The target was a bacterial glyoxalase-like domain-containing protein, of which the sequence used here may represent a single domain. Its binding site spanned several largely hydrophobic strands, together with neighboring helices and loops.

Target sequence: MTAPNQKRFGIDHPLVTVKDHASALEGYMKMGFAPSPVSYHPWGTVTSLMMFPDNFIELIGVDDPAKFGTNAVDGFCFGRQLDSFLSRDQEGIYLVALHSKNANADDEFLRNQGLKGQGRIDFRRKMTLPDGTPDEAVVSLGLFVDPELPDASNFICQQHRPELIWVPGWQNHRMASMASRQ

Starting binder, a helical miniprotein of 66 residues: NKFIESLKKMNKIILEYQTNPDKTPEEALQEAEDYVEENPEDKDDDIESSLLQSIKLILEVLELFR

In silico complex, binder last:
């Protein structure tokens, strides 16, 4: 089950990429965030999550550039996309994940609506719970990179094990929720 | 298709805010709100309601990054 009150195609998380992940993570912790421990994608990126009740921010950076070509779908690779973004001297959001309860069905639906998609990616990400227990996130994606907006495109994201993502300890930030700043 | 148009609008607002240092988060949010008001959907709040929530969160994230 995903987080409460998530709507189909609502925001699951922005991917915020930075040139120096360790330094950025330290900065967010000094601001009061309580991020997840670092973990690694198959395509050579390192990530930490800042969780909110219905969505999260994924802080993502370079781990192993040799893996950037991993999980290519119709010419798209998460690692190469991130590398291209950073190489233009940019930091910030380079993709936005949309919530899905069924990545296969939602991928087909969006394609039938006319959105150009590159395909599906299914992957696992090793992680550690706050009590030290190792486990594995299981994620199904569908890519919808818009060639006219390559730096501000979407993918759908189905979290098969949401209890390993919306961990309470990773939501306990020392500052007010960003959504409450309105 | 209304959903696709709304998604592209969200992405354009994010890109403009991220690449234009003179754009304020209030201006970007107002643009999203104006779009929703000008393009009302049926009683289904899955698309435009989600758009506004997404823009608000993304702009707050980018404000911290800026």
């Amino acid at each position: 089950m995903t987080a409460p009150n998530q709507k189909r195609f609502g925001i699951d998380h922005p991917l915020v990429t930075v040139k120096d992940h360790a330094s950025a993570l330290e900065g967010y912790m000094k601001m009061g965030f309580a991020p997840s421990p670092v973990s690694y994608h198959p395509w050579g990126t390192v990530t930490s999550l800042m969780m909110f009740p219905d969505n999260f921010i994924e802080l993502i950076g370079v781990d192993d550039p040799a893996k950037f070509g991993t999980n290519a779908v119709d010419g798209f690779c998460f690692g190469r996309q991130l590398d291209s973004f950073l190489s233009r001297d940019q930091e910030g959001i380079y993709l936005v994940a949309l919530h899905s309860k069924n990545a296969n069905a939602d991928d087909e639906f969006l394609r039938n609506q006319g959105l150009k998609g590159q395909g599906r990616i299914d992957f696992r990400r090793k992680m550690t719970l706050p009590d030290g227990t190792p486990d594995e996130a299981v994620v199904s994606l569908g890519l919808f990179v818009d060639p006219e907006l390559p730096d501000a495109s979407n993918f759908i994201c189905q979290q098969h094990r949401p209890e390993l993502i919306w961990v309470p300890g990773w939501q306990n930030h020392r500052m007010a929720s960003m959504a409450s700043r309105q | 298709n209304k959903f696709i148009e709304s998604l592209k609008k969200m992405n354009k607002i994010i890109l403009e805010y991220q690449t234009n240092p003179d754009k304020t988060p209030e201006e970007a949010l107002q643009e999203a709100e104006d779009y929703v008001e000008e393009n009302p959907e049926d009683k289904d709040d899955d698309i435009e309601s989600s758009l506004l929530q997404s823009i608000k969160l993304i702009l707050e994230v980018l404000e911290l990054f800026r």

The strands included target P14, V16, I57 and V96, while the loops included F9, I11, I93 and an acidic stretch from D146 to D151. The binder faced this surface with its first and third helices and served as the initial running best. All structures were predicted and all binding outcomes inferred from them; nothing was measured.

The first mutant was K8->A + D45->N. Binder K8, in helix 1, grazed target D146 and L149, while D45, in helix 3, had no stable contact. Were the binder to take on this pair, the predicted result would be a large loss of binding. The mutant could not be placed on the target with confidence, so no contacts were available to explain the loss. Removing a positive charge beside the acidic loop may have contributed. The pair was discarded.

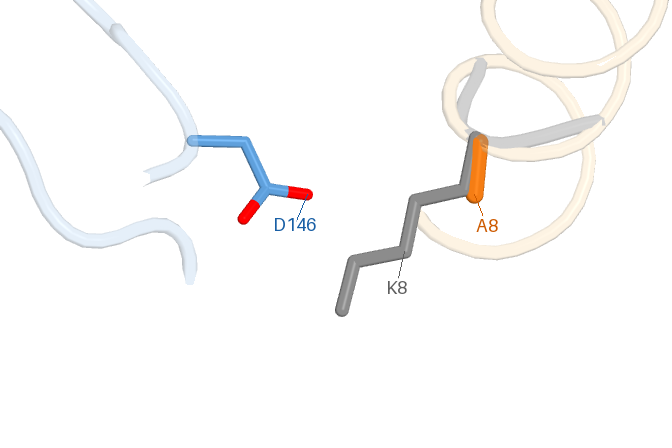
K8->A is shown near target D146, with the old side chain in gray, the new one in orange and the target in blue. Here and below, any dashes link polar atoms that lie close in one sampled model; the discussion ignores those that don't recur across predictions.

K8->Y + F65->S changed the same lysine along with a helix 3 phenylalanine that rested against target V16, V18 and E91. In the model, the pair appeared to impair binding. Binder Y8 lay against target L149, but S65 found no lasting partner. A small polar side chain probably left the hydrophobic patch uncovered, although the lost lysine could also have mattered. The starting design was retained.

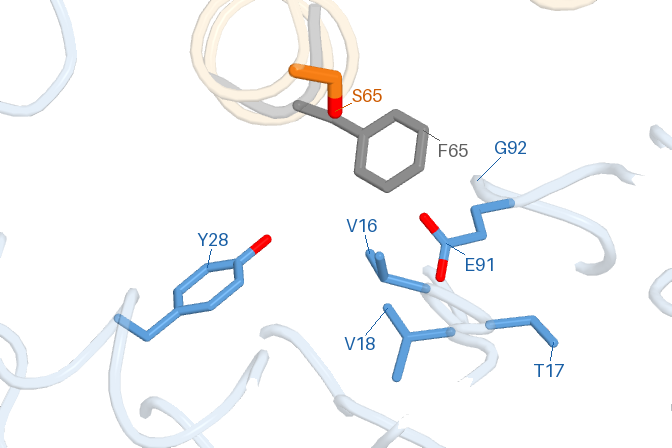
F65->S is shown with target V16, V18, Y28 and E91.

In E60->Q + L62->H, both in helix 3, the original glutamate touched target M178 and the leucine touched target I93. Our model estimated that these substitutions left binding essentially unchanged. Binder Q60 still met M178, whereas H62 lost its contact, suggesting that the leucine's packing was not essential. Neither substitution was adopted.

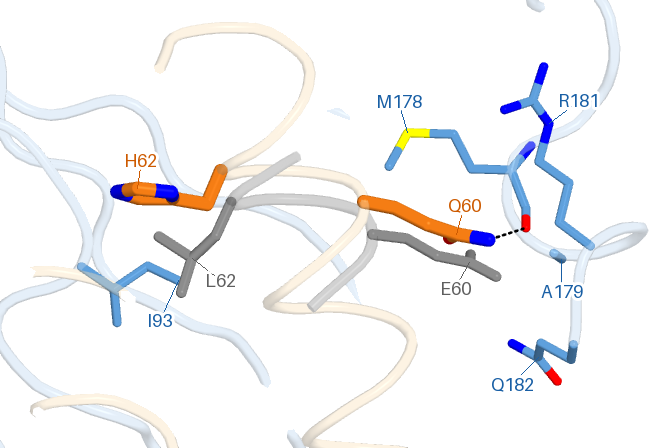
E60->Q + L62->H is shown with target I93, M178 and R181.

L57->F + F65->L exchanged residue types within helix 3. Binder L57 only brushed target I11 and N55, while F65 covered the patch around target V16. With this exchange, the binder was predicted to bind more tightly, and the mutant became the running best. F57 now packed against target I11, P14, F52 and N55, and L65 met target V16 and G92. The aromatic ring probably filled a recess that leucine had left partly empty, while position 65 stayed hydrophobic. Their separate contributions were not established.

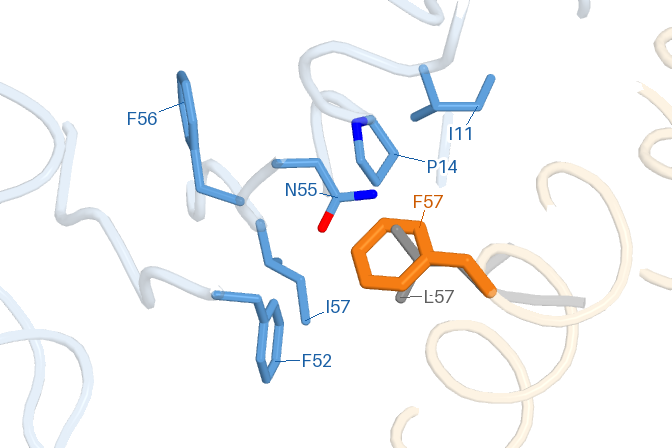
L57->F is shown among target I11, P14, F52 and N55.

D46->Y + F57->N replaced that ring and a helix 3 aspartate that formed a salt bridge with target K7. Our model suggested that the pair greatly hindered recognition of the target. N57 retained packing only with target F52, and Y46 merely skimmed target K7 and R8. Both the poorly filled recess and the broken charge pair were plausible causes, and the mutant was set aside.

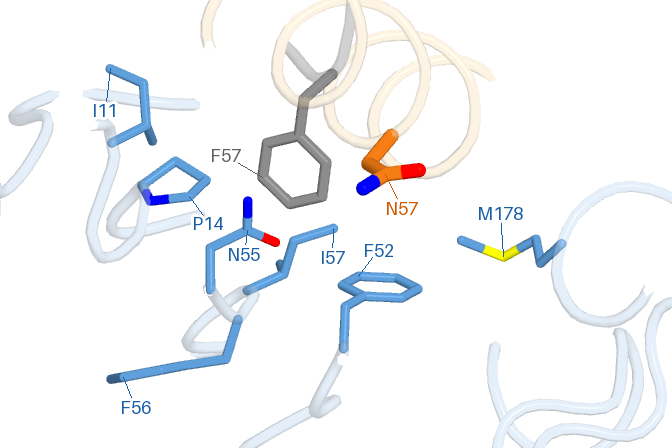
F57->N is shown with target I11, P14, F52 and I57.

The next mutant was Q18->K + I47->F + I58->V. In helix 1, Q18 lay against target G92 and I93 and hydrogen-bonded to the I93 backbone. In helix 3, I47 had no regular partner, and I58 touched target P14, I93 and V96. When these substitutions were introduced, the prediction was tighter binding, and all three entered the running best. K18 hydrogen-bonded to the backbones of target I93 and D151, V58 kept its contact with target V96, and F47 remained unengaged. Binder S54 also gained a hydrogen bond to the target I11 backbone. Lysine may have helped by bridging two loops, and the smaller valine by letting helix 3 settle.

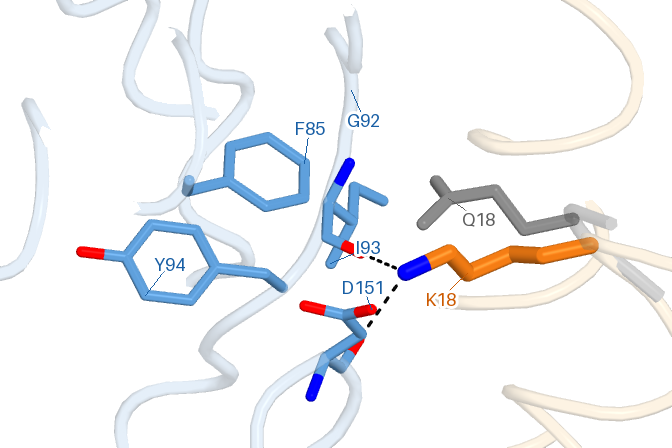
Q18->K is shown with target G92, I93 and D151.

In L15->M + Q53->H + F57->T, binder L15 lightly touched target L149, D151 and A152, Q53 grazed target Q182, and F57 occupied the recess. Were the binder to accept all three, the expected result would be a severe loss of binding. M15 packed more fully against its loop and H53 brushed target N55, but T57 held only target F52 and I57. The added packing in helix 1 apparently could not offset the missing ring, and the running best stood.

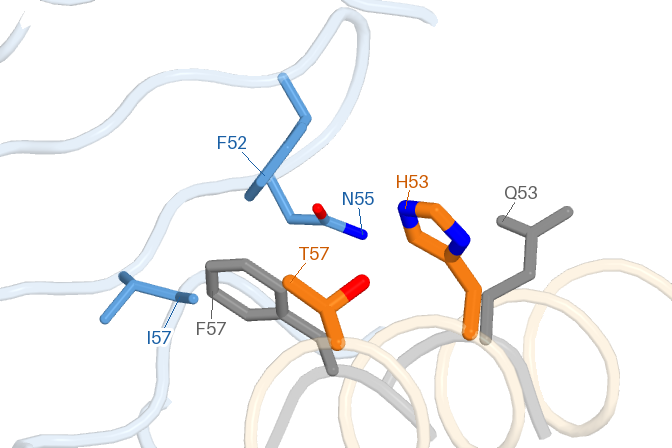
Q53->H + F57->T is shown near target F52, N55 and I57, with the old binder laid onto the new pose.

F3->Y + I14->M + F57->L restored the original leucine in the recess and altered helix 1, where F3 touched target F9 and L110 and I14 had no stable contact. The combination appeared to impair predicted binding and was dropped. Y3 met target F9 and F109, and M14 reached target V96 and A152, but L57 packed only against target I11. This suggested that position 57 needed size or a flat ring as well as hydrophobicity, though the other substitutions may have shared the cost.

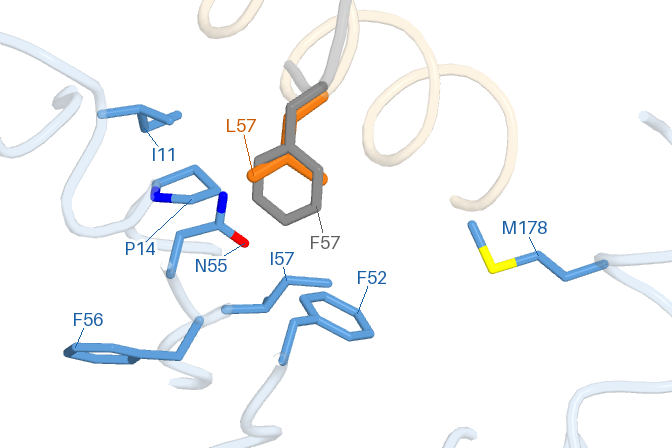
F57->L is shown with target I11, P14, F52 and N55.

K18->Q + L65->Q replaced the loop-bridging lysine and the leucine resting on target V16. Our model estimated that the pair diminished binding. Q18 recovered its earlier contacts but lacked the bond to target D151. Q65 still touched target V16 and hydrogen-bonded to target Y28, while binder S54 lost its bond to the target backbone. The new polar contact probably did not repay these losses or the cost of placing an amide on a hydrophobic patch. Neither substitution was kept.

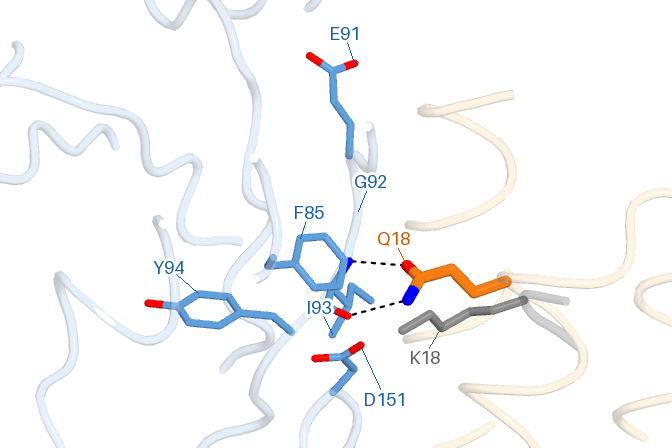
K18->Q is shown with target G92, I93 and D151.

In I4->A + S50->N, binder I4 in helix 1 lay against target Q113 and L115, and S50 in helix 3 skimmed target F9 and G10. With this pair, the modelled binder appeared to bind about as tightly as before, and the running best was unchanged. A4 kept the same partners, while N50 touched target K7 and G10 and hydrogen-bonded to the target R8 backbone. Binder K8 gained a salt bridge to target E148, but N1 lost a hydrogen bond to target Q113. Gains and losses may have balanced.

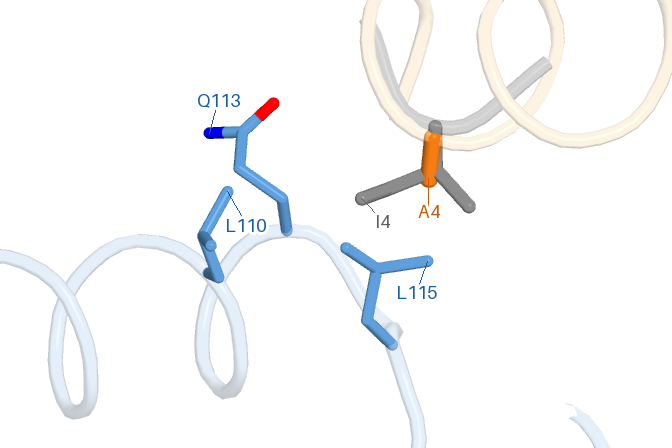
I4->A is shown with target L110, Q113 and L115.

I4->V + S50->E altered the same two residues, beside target L115 and G10 respectively. Our model suggested that the pair had no appreciable effect on recognition. V4 preserved the isoleucine's contacts and E50 lay against target G10, while binder D46 stopped packing against target K7. Both positions seemed tolerant of varied side chains, but the mutant was not carried forward.

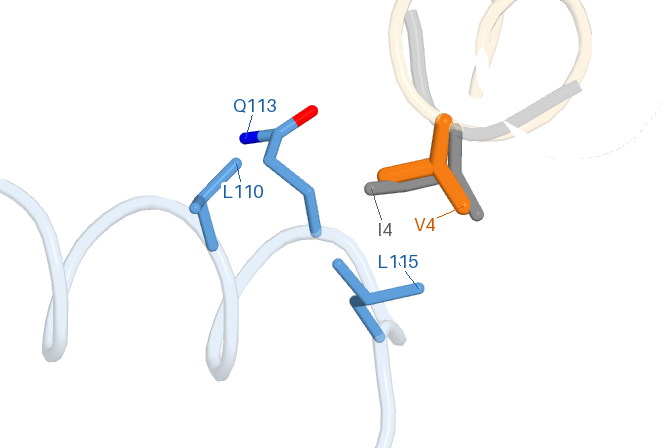
I4->V is shown with target L110, Q113 and L115.

K18->E + D46->S + F57->D changed the residues that bonded to target I93 and D151, paired with target K7 and filled the recess. When these were introduced, the model showed much looser binding. The binder shifted on the target, D57 made only glancing contact with target N55, E18 lacked the D151 bond, and S46 touched K7 without a salt bridge. Carboxylates were probably ill suited both to a hydrophobic recess and to the vicinity of an acidic loop. The mutant was rejected.

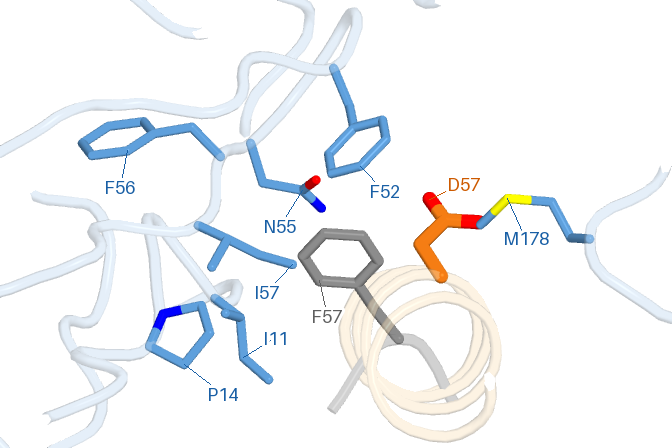
F57->D is shown with target I11, P14, F52 and N55.

I4->V + L15->M + K18->T was confined to helix 1, where I4 touched target Q113 and L115, L15 brushed the acidic loop, and K18 bridged the two loops. Were the binder to take on this set, the computed result would be a large loss of binding. V4 kept its partners and M15 met target L149 and A152, but T18 lost both backbone bonds and only grazed target E91. Because V4 had been tolerated earlier, threonine's short reach was a likely cause, although a cost from M15 could not be excluded. The running best remained in place.

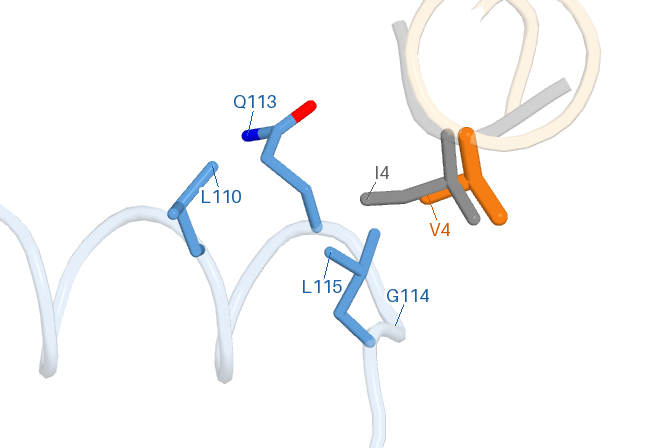
I4->V is shown beside target L110, Q113, G114 and L115.

In L7->V + L15->R + D46->F, binder L7 in helix 1 packed against target L98 and N154, L15 bordered the acidic loop, and D46 paired with target K7. The set appeared to impair modelled binding severely and was discarded. V7 scarcely reached target N154, R15 lay on target L149, and F46 traded the salt bridge for packing against target R8 and F9. Shortening position 7 may have opened a gap that these peripheral contacts could not compensate for.

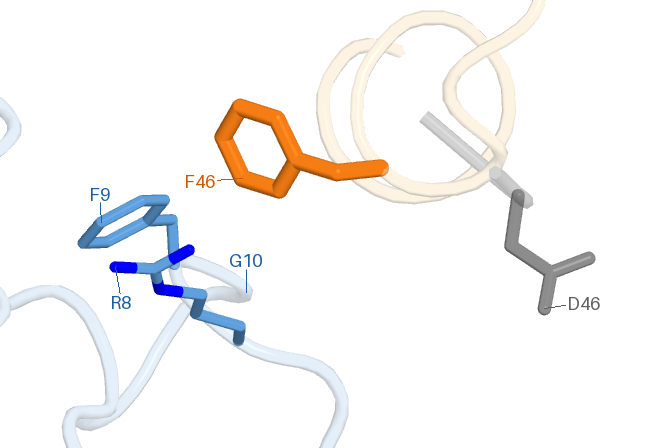
D46->F is shown near target R8, F9 and G10, with the old binder laid onto the new pose.

I4->A + E63->A shortened the isoleucine beside target Q113 and L115 and a helix 3 glutamate with no persistent contact. Our model estimated that the pair boosted binding, and it became the running best. A4 kept its partners, and A63 stayed clear of the target. As in the earlier A4 mutant, binder K8 gained a salt bridge to target E148 and N1 lost a hydrogen bond. This time, binder F47 also settled against target F9 and F109. Since I4->A + S50->N had been neutral, the gain could not be assigned to A4 alone, and direct contacts did not explain any role for A63.

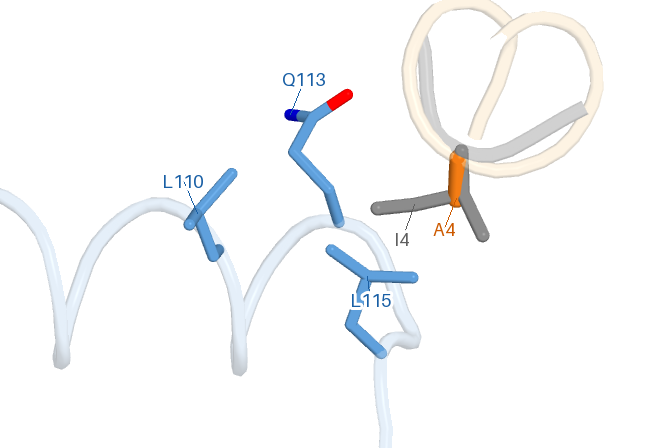
I4->A is shown beside target L110, Q113 and L115.

In N1->K + D46->I + L62->I, the binder's terminal N1 hydrogen-bonded through its backbone to target Q113, D46 by now only brushed target K7, and L62 touched target I93. With these substitutions, the binder was predicted to bind less tightly, and they were not kept. K1 and I62 preserved their predecessors' contacts, while I46 had no steady partner. These small differences did not clearly explain the loss, though added positive charge and a missing negative charge near target K7 and R8 may have been unfavorable.

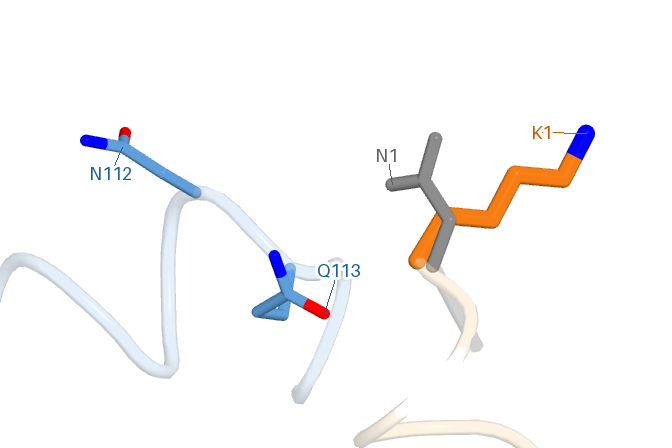
N1->K is shown with target N112 and Q113.

The best design overall therefore carried I4->A + Q18->K + I47->F + L57->F + I58->V + E63->A + F65->L. It was predicted to bind far better than the starting design, with a confidently modelled interface.

Final binder: NKFAESLKKMNKIILEYKTNPDKTPEEALQEAEDYVEENPEDKDDDFESSLLQSIKFVLEVLALLR

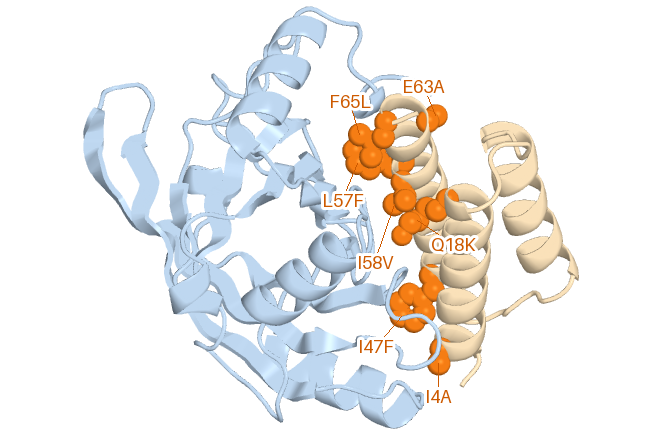
The whole final complex is shown with the target in pale blue, the binder in pale orange and the side chains that differ from the start as orange spheres.

For this target, the predictions favored a hydrophobic face on binder helix 3, centered on a large aromatic residue at position 57 against target I11, P14, F52 and I57. Every mutant that replaced this phenylalanine fared worse, and far worse when the replacement was polar or charged, although each carried other substitutions too. Around it, the favored design placed F47 against target F9 and F109, compact valines at positions 58 and 61, and a nonpolar residue at position 65 against target V16. Binder S54 added a hydrogen bond to the target backbone.

On helix 1, the predictions favored lysine at position 18 to reach the backbones of target I93 and D151, lysine at position 8 beside target D146 and E148, and leucine at position 7 against target L98. Binder F3 supplied further packing, and N11 hydrogen-bonded to target A152 and N154. Positions 4, 50, 60 and 62 appeared more permissive. The changes to avoid, as far as combined substitutions could show, were shrinking positions 7 or 57, making positions 57 or 65 polar, and giving up the charged side chains of binder K8, K18 or D46.